# Designing a minibinder against nitrogen regulatory protein P-II

An exposed β-sheet poses a double chemical problem: its edge offers backbone groups that need precisely aligned hydrogen-bond partners, while its face offers side chains that need a complementary shape. Such is the site on our target, nitrogen regulatory protein P-II from Rhodospirillaceae.

Target sequence: MANLYPEKLITIITTSMLEERLVRVFHERGTSGYTIVPARGAGSRGEQTGMDFDANILVKVVLPADRMDPVLGDLKRLIGQGHHLTIYVGDVAVIRPEKFTKPFGA

Starting binder: MEREIKYRNKTYILREEGDDVKIYLVEDDGSRRLIAEFDRSLLEKFGIDVDYFVGSLVILHALMSDVKLSSLHFITEDGVVPIRWSN

This is the structural model for those sequences.
């Protein structure tokens, strides 16, 4: 039976200008498992999408629940300084099915 | 009230019924699949721009379709907005 490990997923949508600061938050709080994805869209854009702001990266970090509050505190501080960050928290189950999910290049 | 939102060759429909806000993905066959639902009054309580928030939800869905979530919450300085999320 596969082992499921409950974790929190923090997702941040923001400007690439904040990338270095976010990486610093993760490093200082001891979180090393993050992914940064380009969020710029292809195709038509308009005021109806709310895409007029500089959000062009999506950042994902998975961490245990007991490590979440310090990270969220740092992120909220960035919002309080006037930076535009959209922060989502979700619950995920992390599976370690080594037989089925090994990276193809490994 | 319905609005169409396009991102990365996907089309989303925003539908509002009072304070209930639903976001649908338009599938290739033209059908609509509910992907997110939330309470507009909570966004207003926390001073969050609804259009900015909807745009970020569309980005989230488009870029995170390979992640299965059992819950989703939007975090603000002043509180938390629960989002009914469909994987």
């Amino acid at each position: 039976m596969a082992n499921l490990y409950p974790e929190k997923l923090i997702t941040i949508i923001t400007t690439s200008m904040l990338e270095e600061r976010l990486v610093r938050v993760f490093h200082e709080r001891g979180t090393s498992g993050y992914t940064i994805v380009p969020a710029r869209g292809a195709g038509s854009r308009g005021e109806q999408t709310g895409m007029d702001f500089d959000a062009n990266i999506l950042v994902k970090v998975v961490l245990p629940a007991d490590r979440m509050d310090p990270v969220l505190g740092d992120l909220k501080r960035l919002i309080g300084q006037g930076h535009h960050l959209t922060i989502y928290v979700g619950d995920v189950a992390v599976i370690r099915p080594e037989k089925f999910t090994k990276p193809f290049g490994a | 009230m319905e609005r169409e939102i396009k991102y990365r060759n996907k089309t989303y429909i925003l539908r509002e019924e009072g304070d209930d806000v639903k976001i649908y993905l338009v599938e290739d066959d033209g059908s609509r699949r509910l992907i997110a639902e939330f309470d507009r009054s909570l966004l207003e309580k926390f001073g969050i721009d609804v259009d900015y928030f909807v745009g970020s939800l569309v980005i989230l869905h488009a870029l995170m379709s390979d992640v299965k979530l059992s819950s989703l919450h939007f975090i603000t300085e002043d509180g938390v907005v629960p989002i009914r999320w469909s994987n």

The binder's fifth strand pairs with target I87, V89 and D91, and its second helix lies across target T11, I13, L58 and Y88. All structures and effects here are computed predictions, not measurements. Each design is compared with its parent, the best design so far. Residues belong to the binder unless marked as the target's.

## L72→N + E77→L

Predicted call: this pair greatly reduces binding. In the parent, L72 rests against target Y88, and E77 meets target I79 and G80. The variant cannot be placed reliably, so its contacts are unknown, but a polar amide may be a poor substitute for leucine beside an aromatic ring.

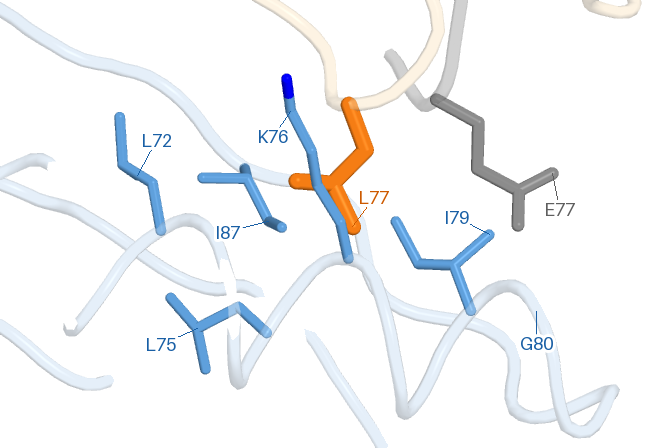
E77→L overlaid on the parent's pose near target K76, I79 and G80, with the old side chain gray, the new one orange and target residues blue. Each close-up shows one of several predicted models, with close polar atoms joined by dashes; the text follows the consensus of the predictions, so the two can differ.

## L57→F + L72→I

The predicted affinity of this variant comes out far behind the parent's. Both positions still touch target Y88, but S70 and S71 each lose a hydrogen bond to the backbone of target D91. The new shapes may disturb the strand's alignment.

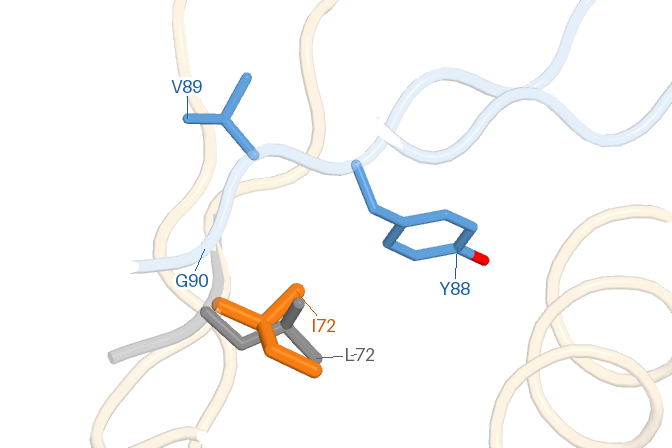
L72→I beside target Y88, V89 and G90.

## K6→R + F53→A

With these mutations applied, binding is expected to go up, and this design becomes the parent. Position 6 only grazes the target, before and after. F53 leaned on target Y88, whereas A53 hydrogen-bonds to it through the backbone. Removing the ring may let the helix settle closer, although this comparison cannot separate the two mutations.

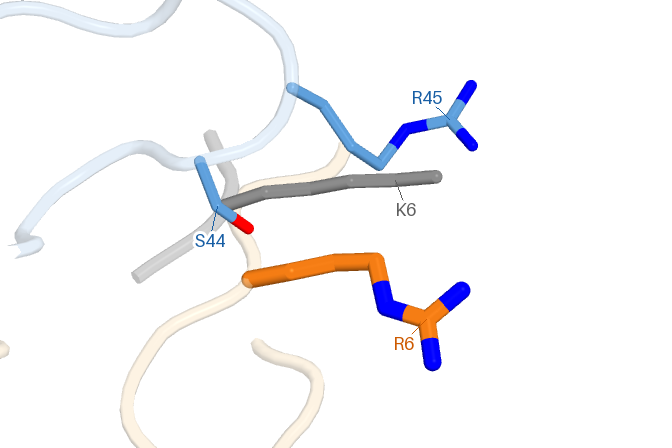
K6→R near target S44 and R45.

## Y52→I + L63→P

In the model, the binder appears to hold the target far less tightly, and no dependable pose emerges. The parent's Y52 touches target G50 and M51, and L63 touches target A39 and L58. Proline lacks the backbone NH that a helix needs, so distortion is plausible, though losing the tyrosine may also matter.

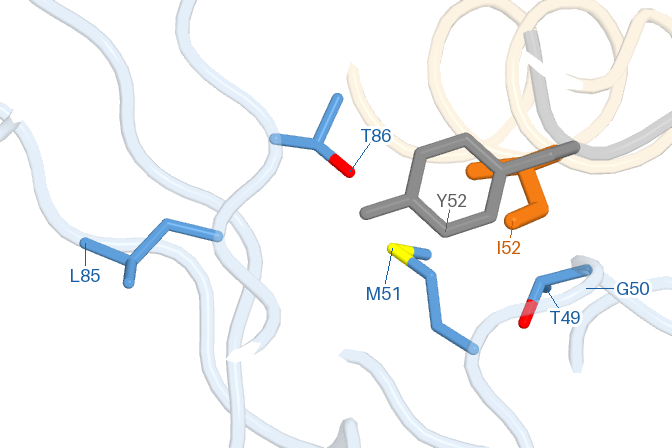
Y52→I overlaid on the parent's pose near target T49, G50 and M51.

## E4→Q + R8→E

For predicted binding, this pair is neutral, and the parent stays. Position 4 has no lasting contact either way. The hydrogen bonds from R8 and Y7 to the backbone of target P38 and A39 disappear, suggesting that they contribute little.

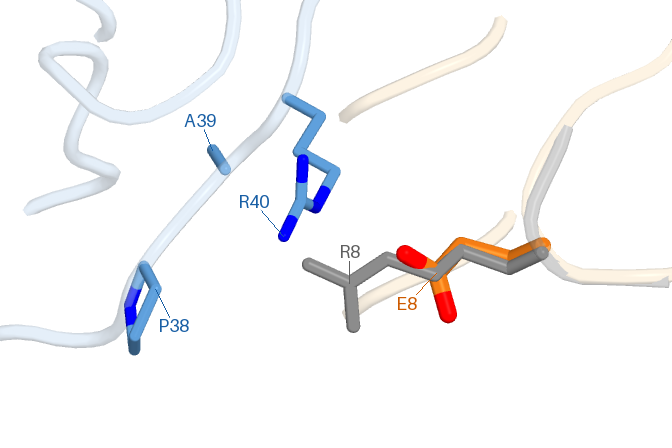
R8→E beside target P38, A39 and R40.

## S56→I + I75→W + E77→S

The prediction is sharply reduced binding, with no trustworthy placement of the binder. In the parent, S56 hydrogen-bonds to target Y88, I75 lies against target I87 and V89, and E77 touches target I79. Losing the serine hydroxyl while adding bulk to both helix and strand may spoil the fit.

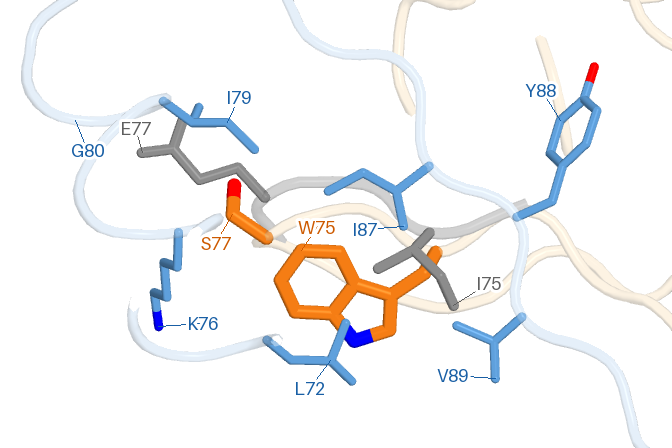
I75→W + E77→S near target I79, I87 and V89.

## I59→L + S71→L

Set against the parent, computed affinity comes out behind. L59 keeps the contact with target I13 and adds target A39 and L58. L71, however, loses all of serine's hydrogen bonds to target D91, including the backbone pairing. The extra packing apparently fails to repay a loosened strand.

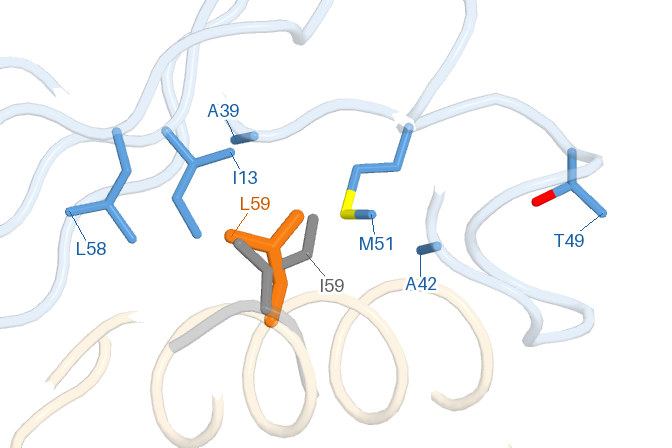
I59→L among target I13, A39 and L58.

## R6→I + S56→N

If these mutations are made, predicted binding goes down. I6 gains a contact with target R45. N56 hydrogen-bonds to target T86 and gives up serine's bond and packing with target Y88, which may be the more valuable partner.

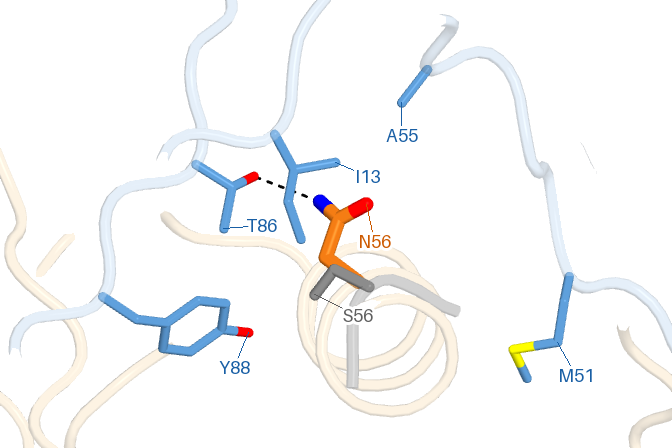
S56→N near target I13, T86 and Y88.

## V67→L + L69→W + S70→Y

The modelled binder appears to bind much less tightly. Position 67 stays marginal, while W69 spreads from target G90 onto target L9 and V92. Y70 also gains packing and stays paired with target D91, but loses serine's additional bond to that backbone. Large rings may fit this end of the strand poorly despite touching more of the target.

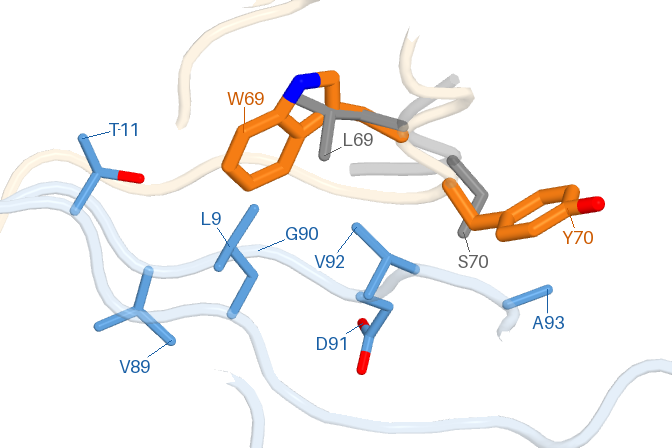
L69→W + S70→Y near target L9, G90, D91 and V92.

## R6→K + V81→I

As far as predicted binding goes, this pair is neutral and is not kept. Neither new residue makes a persistent contact. Since restoring lysine has no evident cost here, the earlier gain probably came from F53→A.

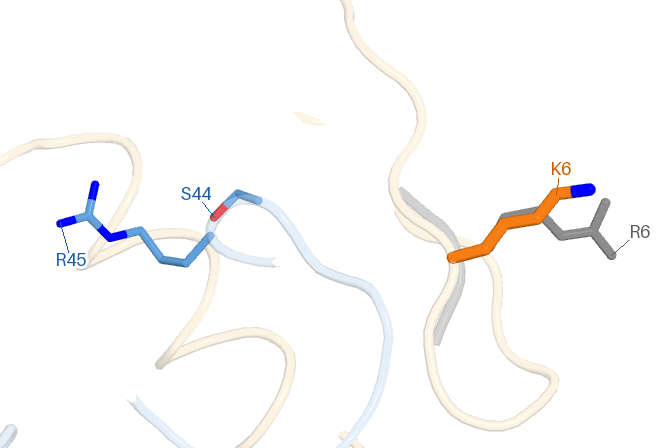
R6→K near target S44 and R45.

## Y52→T + S71→H

Predicted call: binding is greatly reduced. Position 52 leaves target G50 and M51 for target I13, and Y7 loses its bonds to target A39 and R40. H71 still hydrogen-bonds to target D91, but the backbone pairing is gone. Together these changes suggest a shifted binder.

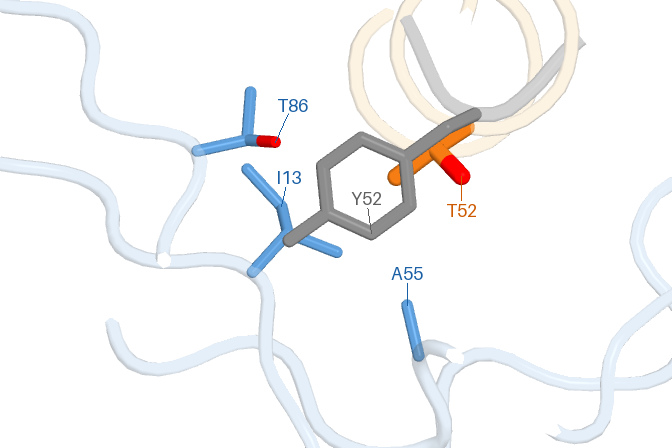
Y52→T near target I13, A55 and T86, with the parent overlaid on the new pose.

## R6→M + R8→T + M64→F

This variant's modelled affinity falls far behind the parent's. Neither M6 nor T8 holds a contact, and R8's bond to target P38 is lost. F64 touches target L9, L58 and K60, just as methionine did. The contacts do not explain so large a drop, though a rigid ring may fit worse than a flexible chain.

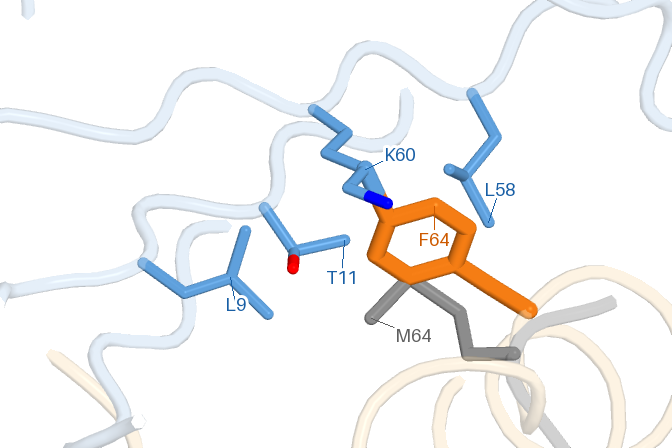
M64→F among target L9, T11, L58 and K60.

## L60→M + H73→Y + E77→L

With these mutations, binding is predicted to rise, and all three enter the parent. M60 keeps leucine's contacts with target T11 and Y88, and Y73 keeps the pairing with target V89. L77 touches target K76 as well as target I79, plausibly using the nonpolar stretch of the lysine. No mutation earns sole credit, but E77→L is evidently tolerable here, which casts suspicion on L72→N in the first design.

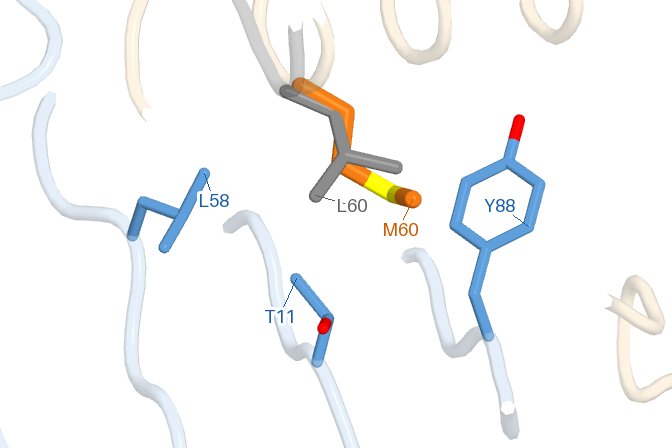
L60→M beside target T11, L58 and Y88.

## S56→Q + Y73→W + I75→F

The binder appears to bind far less tightly in the prediction. W73 and F75 preserve the strand pairing, but position 56 and A53 both lose their hydrogen bonds to target Y88, and I59 leaves target I13. The longer glutamine may be displacing the helix, although the larger rings could share the blame.

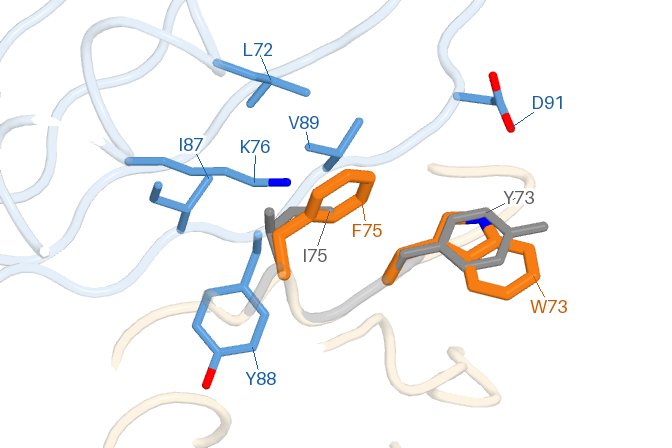
I75→F + Y73→W near target I87, Y88 and V89.

## L72→F + Y73→E + I75→V

For computed binding, this combination is strongly detrimental. F72 still touches target Y88, while V75 no longer reaches it. Positions 73 and 75 stay paired, but S70 and S71 lose their backbone pairing with target D91. Added bulk at 72, or repulsion between E73 and target D91, could pry that end loose.

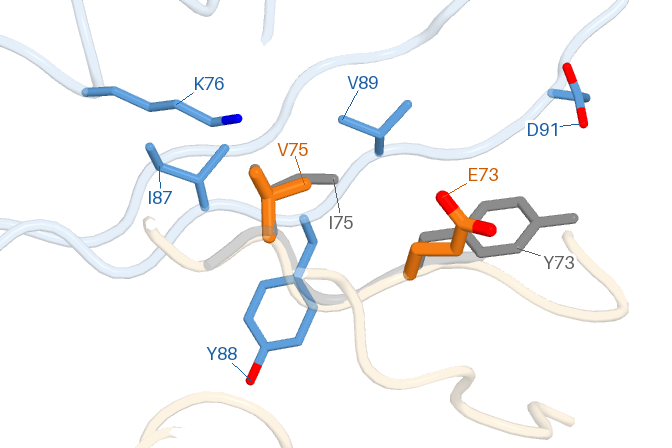
I75→V + Y73→E near target I87, V89 and D91.

## L69→I + F74→L

The prediction is enhanced binding, and this design becomes the parent. Position 69 moves from target V92 to target L9 and G90. L74 releases target T86 but keeps target Y88, and both S56 and M60 now reach target I13. S71 retains its backbone pairing with target D91 while losing its other hydrogen bonds there. The pair may let the helix sit more snugly.

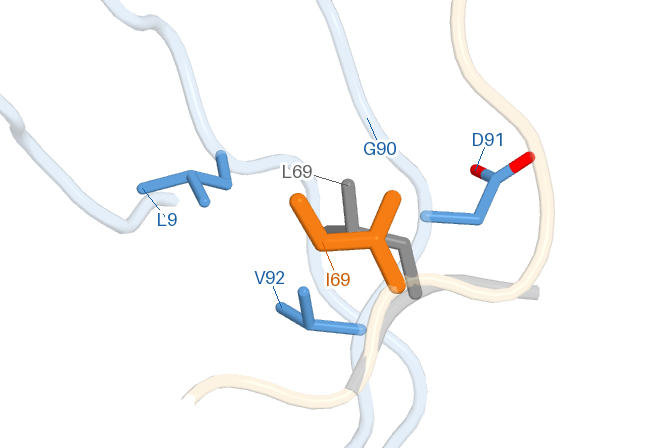
L69→I near target L9, G90 and V92.

## E4→Q + S71→T + I75→L

Predicted affinity comes out even, so the parent stays. Q4 remains peripheral. T71 keeps the pairing with target D91 and adds a hydrogen bond to it. L75 stays paired with target I87, trading contact with target V89 for target L72 and K76. These conservative changes seem to preserve the strand's geometry.

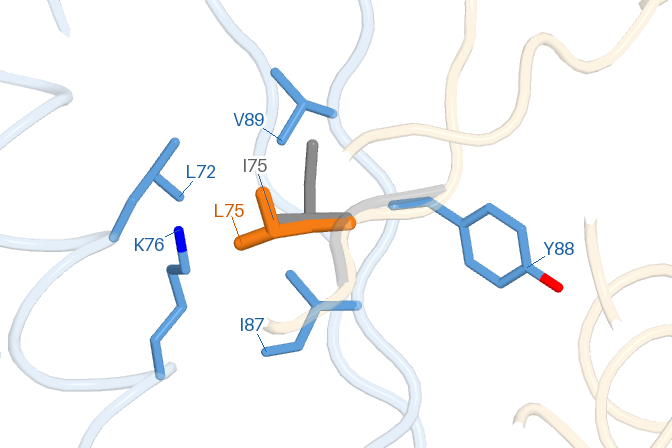
I75→L near target L72, K76, I87 and V89.

## The resulting binder

The best design carries K6→R + F53→A + L60→M + L69→I + H73→Y + F74→L + E77→L. It is predicted to bind far better than the start, and its interface is modelled with confidence.

Final sequence: MEREIRYRNKTYILREEGDDVKIYLVEDDGSRRLIAEFDRSLLEKFGIDVDYAVGSLVIMHALMSDVKISSLYLITLDGVVPIRWSN

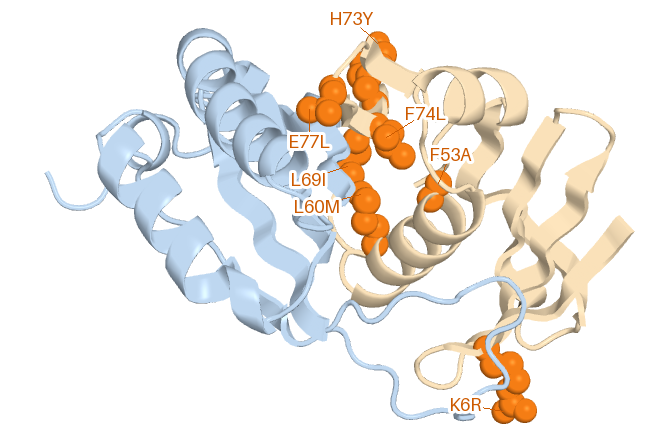
The final complex, with the target pale blue, the binder pale orange and side chains that differ from the start as orange spheres.

## What this target wants

The predictions favor an intact strand pairing, with S70 and S71 against target D91, Y73 against target V89, and I75 against target I87. Serine or threonine suits position 71, and isoleucine or leucine suits 75.

Around target Y88, they favor small helix residues, alanine at 53 and a hydrogen-bonding serine at 56, with leucines at 57, 72 and 74. The nonpolar, nonaromatic M60, L63, M64, I69 and L77 cover the neighbouring surface, while positions 4, 6 and 8 seem to matter little.

The predictions disfavor larger residues at 56, replacing L72, proline in the helix, and anything that unpairs the strand from target D91. Aromatic rings introduced at 57, 64, 69, 70 or 75 all accompany large predicted losses, though always alongside other mutations. On this sheet, a close fit appears to count for more than added bulk.